# Binder variants against rice calcineurin B-like protein 5

The target is calcineurin B-like protein 5 from Oryza sativa subsp. japonica.

Target sequence: MMGCLPTKQVGRSTHSLNPREAVALAAETSFTVNEVEALYDLFRKLSNSIIKDGLIHKEEFHLALFRNKKTNLFVDRVFDLFDQKGNGVIEFDEFVRSLSVFHPDAPEEQKAGFAFKLYDLRQTGFIERHELKEMVLALLDESDLNITSDAVEMIVDRTFDQADTKGDERIDQEEWNEFVKNNPYVLRNMTLPYLKDLTMVFPSFVIHSEVSEADMVA

Starting minibinder: PSEEERVKEAMRQQLIRFIRDNMREILQALEEEADELSDEQREFLEELYGQFERLLEIVKAGKEDIEDLIDEGDKLDIRLRIFYFWFGASQ

Predicted starting complex, target first:
């Protein structure tokens, strides 16, 4: 039994993720252990880009996700959704769990729930007509499409009226869930452009998650 | 090759896959929703397919800044998302 050796530092890099944490996060999400480890390398890069405290601050998140593009109403909202603990920063576990929603294998119910919270800009528990309009306008601006104000109103009004089955001029979570079930294309249309495929948002994730496949082929 | 060169090549391959997935989805919509698409909606999808097709050729050529090409792919993907709002509102 001995094991009463003095504590000593193993000569490994300090950027390594705790293996138990990696396994736990992989078990809770659609990510593999390798993908969680690649996300840790990404997280360290992001959390050290401006404020070097090991946490992702809003400014660091904005630069990473939107690459110095124009601000829109949803940028702060996405950060708030990632910040599950509500403490003003994104910790690694929050980062992994939140990104898991955008994994192709994530349950559609999780994606619908995230989209509902995203569009509920005022956090009232309801999506209102003007919030849906703001989302449509943001998509148009990012795509450089110009359509008439009348076409925007038609899209917003018809979409909103389909979802608001109670007719009270607001969409609650239950109405939203039914709308998504009956209109599966809505999830495709209601997420941010970068969140369909994690590899398009975080190029370094591609390198660290796929190295062993490329090495074996070569 | 350097780590930077390997990252750029991986990004290029993922962008190619992303573009091809979008092109496949557009073809699927043109075939499966043929009876419900207006002439304007059909022309929109056909033009969008052409935009993805031209972007794919530029990406394969490997001469442009990959991050700019990713940005262009994102604009086209958003146009497809706007199409789905438009199509749903028209039903």
């Amino acid at each position: 039994m001995m094991g009463c050796l003095p504590t000593k530092q193993v000569g490994r890099s300090t950027h390594s993720l705790n293996p138990r944490e990696a396994v736990a996060l992989a078990a809770e999400t659609s990510f593999t252990v390798n993908e969680v480890e690649a996300l840790y390398d990404l997280f360290r890069k992001l959390s050290n880009s401006i404020i070097k405290d090991g946490l992702i601050h809003k400014e660091e998140f904005h630069l990473a996700l939107f690459r110095n593009k124009k601000t829109n109403l949803f940028v702060d909202r996405v950060f708030d959704l990632f910040d599950q603990k509500g403490n003003g920063v994104i910790e690694f576990d929050e980062f992994v769990r939140s990104l898991s929603v955008f994994h192709p294998d994530a349950p559609e119910e999780q994606k619908a729930g995230f989209a509902f919270k995203l569009y509920d800009l005022r956090q009232t528990g309801f999506i209102e007509r003007h919030e849906l309009k703001e989302m449509v306008l943001a998509l148009l601006d990012e795509s450089d499409l110009n359509i008439t104000s009348d076409a925007v109103e038609m899209i917003v009004d018809r979409t909103f009226d389909q979802a608001d089955t109670k007719g009270d001029e607001r969409i609650d979570q239950e109405e939203w869930n039914e709308f998504v079930k009956n209109n599966p294309y809505v999830l495709r249309n209601m997420t941010l452009p970068y969140l369909k495929d994690l590899t398009m948002v975080f190029p370094s994730f591609v390198i660290h998650s796929e190295v062993s496949e490329a090495d074996m082929v070569a | 090759p350097s780590e930077e060169e390997r990252v750029k090549e991986a990004m290029r391959q993922q962008l190619i896959r992303f573009i091809r997935d979008n092109m496949r989805e557009i073809l699927q919509a043109l075939e499966e929703e043929a009876d419900e698409l207006s002439d304007e909606q059909r022309e929109f999808l056909e033009e969008l397919y052409g935009q993805f097709e031209r972007l794919l050729e530029i990406v394969k050529a490997g001469k442009e800044d990959i991050e700019d090409l990713i940005d262009e792919g994102d604009k086209l993907d958003i146009r497809l998302r706007i199409f789905y709002f438009w199509f749903g509102a028209s039903q």

All structures and binding effects described here are computed, not measured.

## Glu67→Tyr + Ile78→Lys + Phe85→Tyr

What do these swaps in the binder's helix 3 do?

Prediction: A large gain, making this candidate the baseline. Lys78 keeps isoleucine's packing against target Leu139, Glu142 and Ser143, and its charged tip adds a salt bridge to Glu142. Tyr85 stays against target Met135, Leu139 and Thr159, trading Ile155 for Tyr185 and Val186. Position 67 remains peripheral. The new bridge and aromatic packing plausibly help, but no swap is isolated.

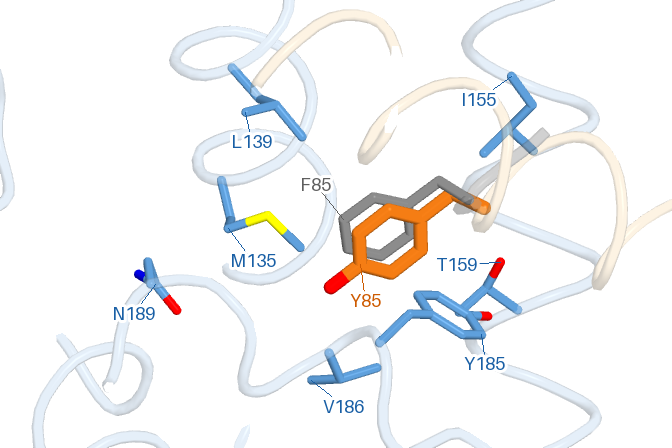
Phe85→Tyr, old side chain gray and new orange, with target residues including Met135, Tyr185 and Val186 in blue. Each close-up shows one of several predicted models, with close polar atoms joined by dashes; the discussion ignores those that don't recur across predictions.

## Asn22→Glu + Tyr84→Met + Tyr85→Ile

What if helix 1 gains an acid and helix 3 exchanges two rings for aliphatic chains?

Prediction: Deleterious, so the baseline stands. Glu22 loses asparagine's hydrogen bond to target Arg188, and Ile85 reaches only target Met135. Met84 still meets target Tyr185, but the binder shifts. Isoleucine may be too short for the space tyrosine fills.

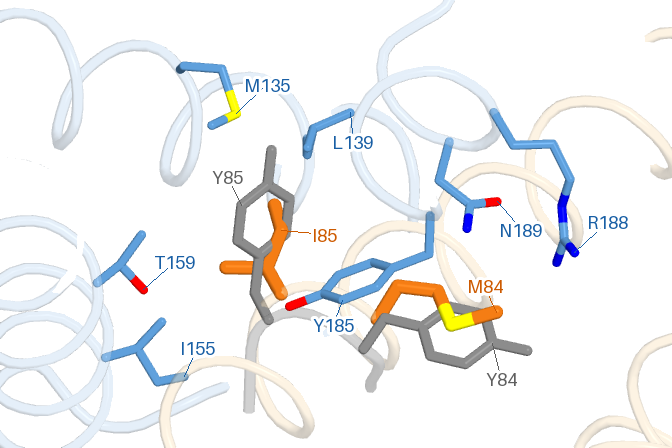
Tyr85→Ile + Tyr84→Met with target Met135, Leu139 and Tyr185.

## Asn22→Val + Lys63→Glu + Ile70→Arg

How do swaps across helix 1, a loop and helix 3 combine?

Prediction: Neutral, and none is kept. Val22 cannot hydrogen-bond to target Arg188, and Glu63 has no lasting partner. In a shifted pose, Arg70 hydrogen-bonds to target Lys196 and Thr199, though Lys196 shares its charge. These effects may cancel.

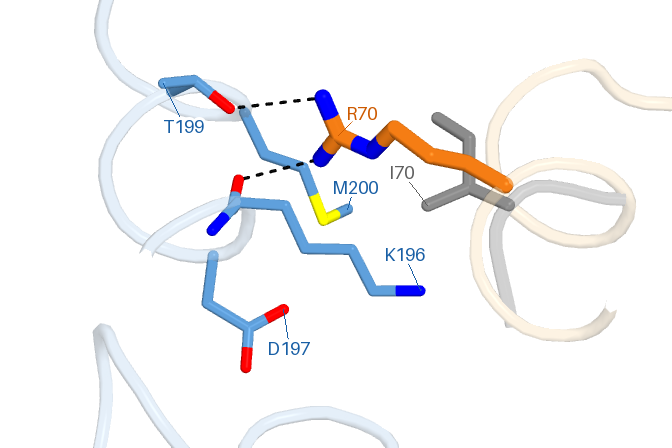
Ile70→Arg with target Lys196, Thr199 and Met200.

## Glu33→Trp

Does tryptophan in place of this helix 1 glutamate matter?

Prediction: Beneficial, and Trp33 joins the baseline. Neither side chain touches the target consistently, so the contacts leave this predicted gain unexplained.

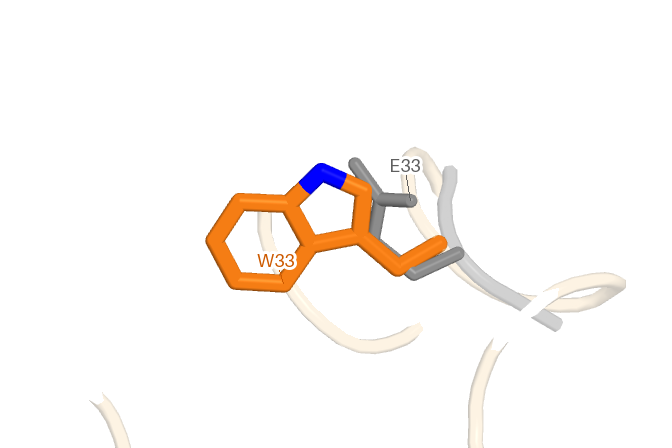
Glu33→Trp, with no target residue near enough to draw.

## Arg81→Leu

How does leucine compare with arginine here in helix 3?

Prediction: A gain, carried into the baseline. Leu81 retains target Leu139 and Asn189 and adds Tyr185 and Arg188, although binder Tyr84 loses its contact with that arginine. A compact hydrophobic group probably fits this patch well while removing a positive charge near target Arg188.

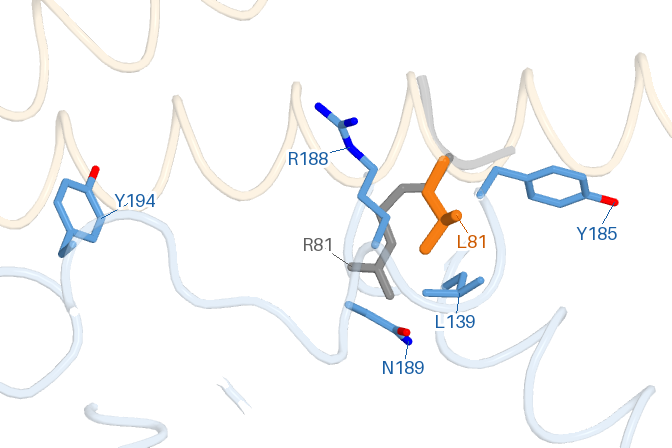
Arg81→Leu with target Leu139, Tyr185, Arg188 and Asn189.

## Ser90→Glu

What does glutamate do at the end of helix 3?

Prediction: Neutral, so serine stays. Glu90 reaches target Met154, whereas serine has no regular partner. Elsewhere, the salt bridge from binder Lys78 to target Glu142 disappears, perhaps offsetting the added packing.

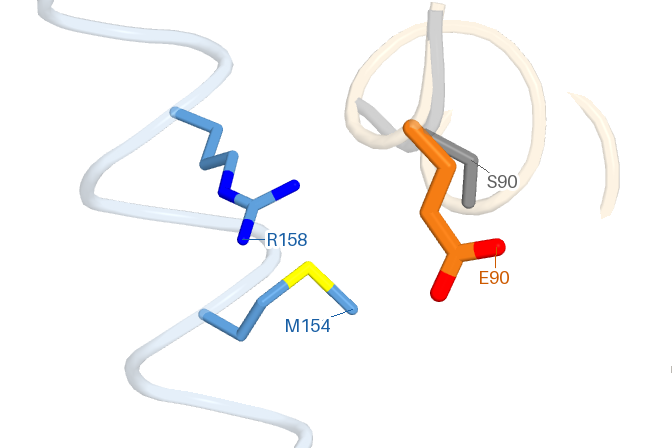
Ser90→Glu with target Met154 and Arg158.

## Gln28→Arg + Ile70→Arg + Ile82→Val

What follows from arginines in helices 1 and 3 and a smaller residue 82?

Prediction: No appreciable change, and the baseline holds. Arg28, like glutamine, stays off the interface. Arg70 gains contacts with target Tyr194 and Ser204, while Val82 preserves isoleucine's hydrophobic partners. The extra contacts bring no predicted advantage.

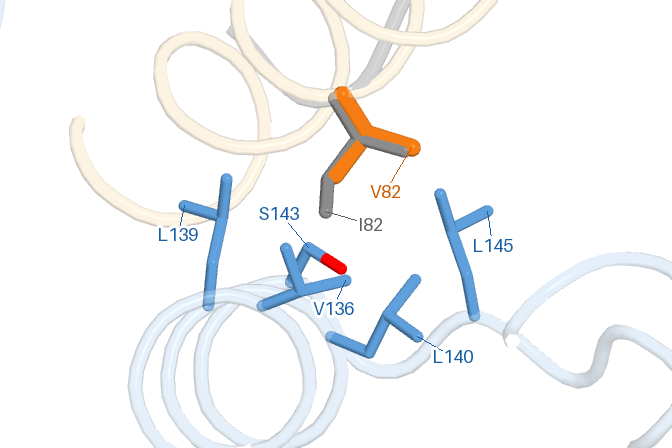
Ile82→Val with target Leu139, Leu140 and Leu145.

## Leu80→Asp

What happens when this helix 3 leucine becomes an acid?

Prediction: A large loss, so leucine stays. Leu80 lies against target Arg188; with aspartate, the binder cannot be placed reliably. Although an acid might seem to suit arginine, this position probably needs nonpolar packing. Aspartate may also destabilize the helix.

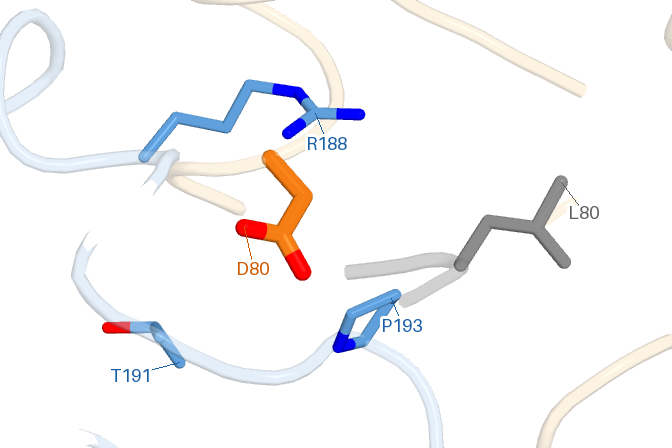
Leu80→Asp, the old binder overlaid on the new pose, with target Arg188, Thr191 and Pro193.

## Met11→Arg + Gln14→Phe + Leu81→Asp

How do two helix 1 swaps fare alongside aspartate at 81?

Prediction: Deleterious, and none is adopted. The binder shifts, with position 11 leaving target Val201 and Pro203 for the target's N-terminus, while Phe14 keeps target Tyr194. Asp81 forms a salt bridge with target Arg188 but gives up Tyr185 and Asn189. Lost packing may outweigh the bridge, though any of the swaps could contribute.

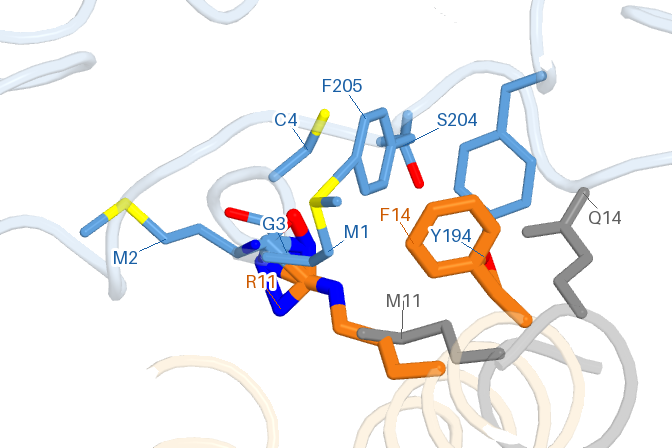
Met11→Arg + Gln14→Phe with target Met1, Met2, Tyr194 and Phe205.

## Ile70→Leu

Does moving a side-chain branch in helix 3 matter?

Prediction: Neutral, leaving the baseline as it is. Ile70 has no stable contact, and Leu70 only grazes target Lys196 and Thr199 in a shifted pose. This position appears tolerant.

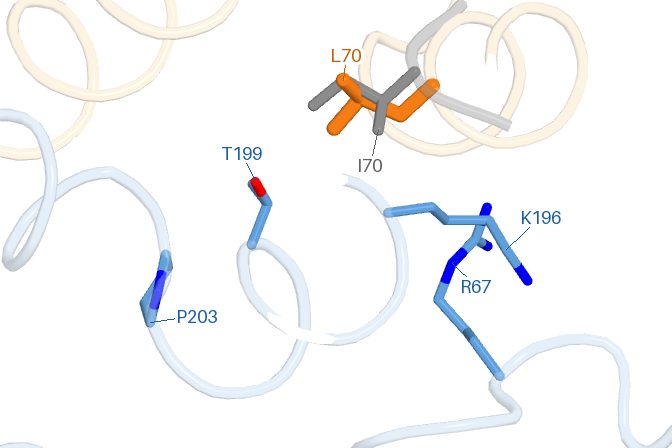
Ile70→Leu with target Lys196 and Thr199.

## Glu40→Asp + Phe87→Tyr + Gly88→Ile

What about a shorter acid in helix 2 and more bulk late in helix 3?

Prediction: Neither gain nor loss, so nothing carries forward. Positions 40 and 87 make little or no contact. Ile88 keeps glycine's backbone hydrogen bond to target Gln162 and adds packing with Phe179, Asn183 and Tyr185. Binder Leu81 and Tyr85 both lose target Tyr185, suggesting that packing is merely redistributed.

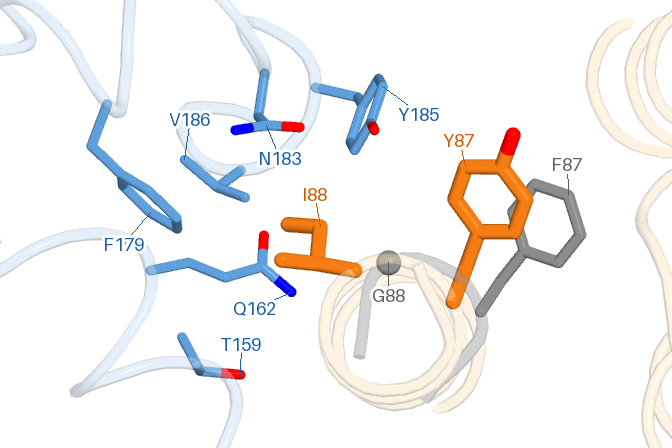
Gly88→Ile + Phe87→Tyr with target Gln162, Phe179 and Tyr185.

## Ile82→Val

What does this helix 3 swap do alone?

Prediction: Neutral, and isoleucine remains. Despite a shift in pose, valine meets the same target residues, Leu139, Leu140 and Leu145. This leucine cluster seems to accept either branched hydrophobic side chain.

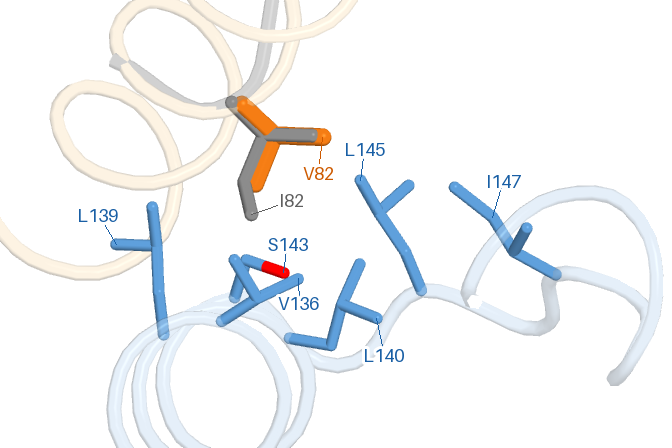
Ile82→Val with target Val136, Leu139, Leu140 and Leu145.

## Val7→Trp + Tyr67→Leu + Lys75→Leu

How does a tryptophan in helix 1 combine with two leucines in helix 3?

Prediction: Strongly deleterious, and the baseline is retained. No dependable bound arrangement emerges. In the baseline, Val7 and Tyr67 only brush the target, while Lys75 lies against target Ser143 and Asp144. Leucine may suit that polar, acidic spot poorly, but the cause is unresolved.

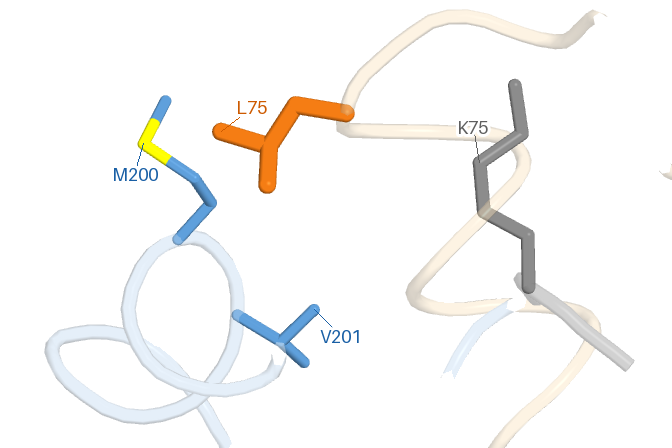
Lys75→Leu, the old binder overlaid on the new pose, with target Met200 and Val201.

## Lys75→His + Leu81→Tyr + Ser90→Tyr

What do three new rings along helix 3 do?

Prediction: A slight loss, so they are not kept. His75 hydrogen-bonds to target Asp144, Tyr81 hydrogen-bonds to target Val186 and Asn189, and Tyr90 reaches target Met154 and Arg158. However, position 81 leaves target Tyr185 and binder Lys78 loses its salt bridge, which may outweigh the additions.

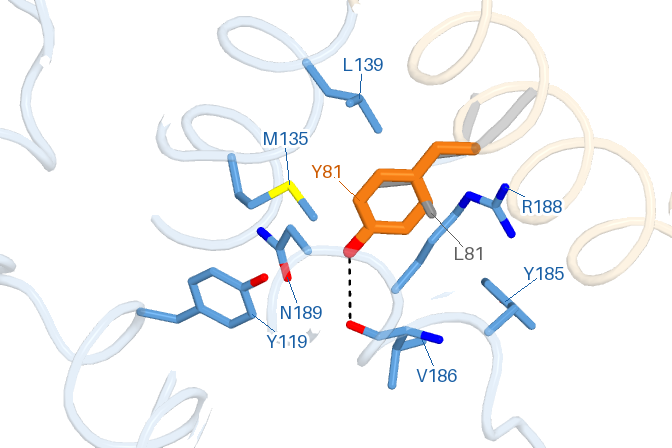
Leu81→Tyr with target Met135, Val186, Arg188 and Asn189.

## Tyr85→Met

How does methionine compare with this helix 3 tyrosine?

Prediction: Neutral, and tyrosine stays. Met85 keeps target Met135 and Tyr185, exchanging Leu139, Thr159 and Val186 for Val136 and Ile155. Its long, flexible chain seems to span this largely hydrophobic pocket better than isoleucine does.

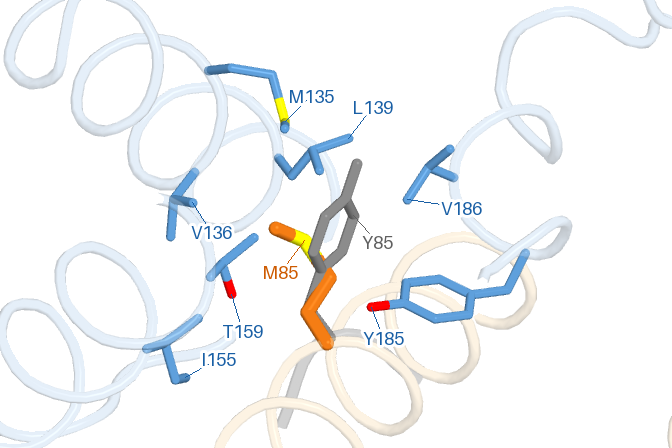
Tyr85→Met with target Met135, Val136, Ile155 and Tyr185.

## Arg79→Val + Leu81→Met + Tyr84→Ile

What results from these three nonpolar replacements in helix 3?

Prediction: A large loss, leaving the baseline unchanged. Val79 still touches target Leu145 but cannot make arginine's hydrogen bond to the Ser143 backbone. Met81 loses target Leu139 and Arg188, Ile84 keeps target Tyr185, and the binder moves. A weaker hold around target residues 139–145 is a plausible joint cause.

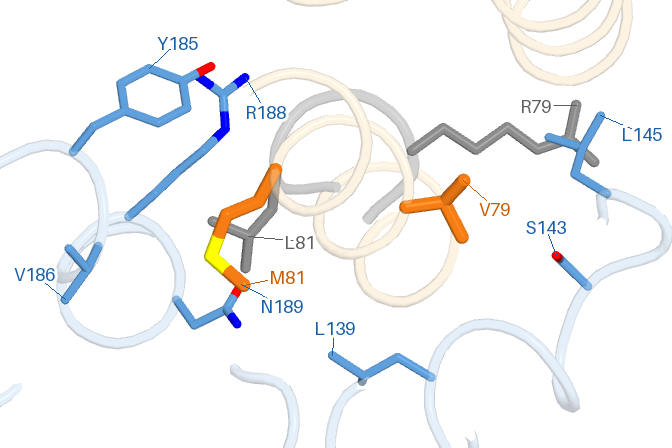
Leu81→Met + Arg79→Val with target Leu139, Ser143, Leu145 and Tyr185.

## Asp71→Tyr

What if this helix 3 acid becomes aromatic?

Prediction: Neutral, so aspartate remains. The salt bridge to target Arg67 gives way to glancing contacts with target Arg67 and Lys70, suggesting that this bridge contributes little.

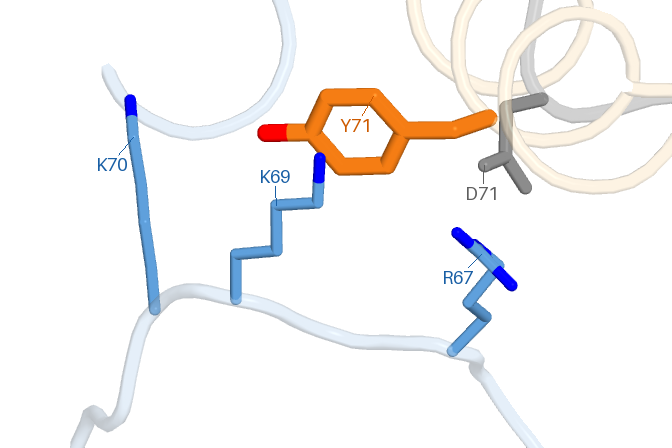
Asp71→Tyr with target Arg67, Lys69 and Lys70.

## What does this target want from a binder?

The best candidate carries Glu33→Trp + Glu67→Tyr + Ile78→Lys + Arg81→Leu + Phe85→Tyr, a large predicted gain over the start, and its interface is modelled with confidence.

Final sequence: PSEEERVKEAMRQQLIRFIRDNMREILQALEEWADELSDEQREFLEELYGQFERLLEIVKAGKEDIYDLIDEGDKLDKRLLIFYYWFGASQ

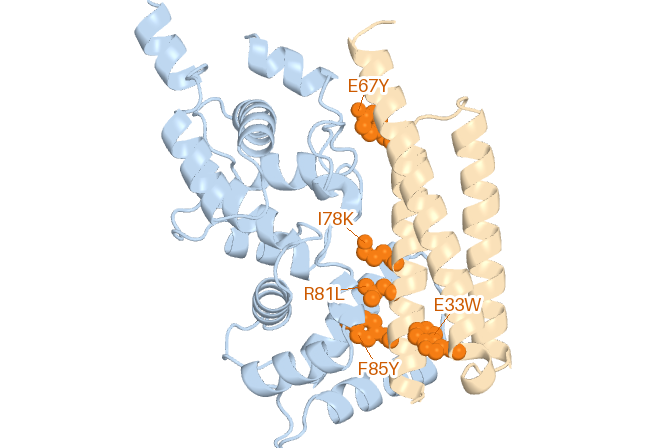
The final complex, target pale blue and binder pale orange, with side chains that differ from the start as orange spheres.

The predictions favor a hydrophobic center on binder helix 3: leucines at 80 and 81 against target Arg188, isoleucine or valine at 82 against the target's leucine cluster, and tyrosine or methionine at 85 reaching target Met135 and Tyr185.

Around it, the favored candidate keeps polar partners. Binder Lys75, Lys78 and Arg79 face target Glu142, Ser143 and Asp144, while binder Asn22, Glu25 and Asp77 engage target Arg188, though none is tested alone. Binder Trp33 is favored without an evident contact, and positions 70, 71 and 90 tolerate the swaps tried.

The predictions disfavor aspartate at binder position 80 and arginine at 81. With less certainty, because the swaps come in groups, they also argue against aspartate at 81, isoleucine at 85, and nonpolar residues at 75 or 79.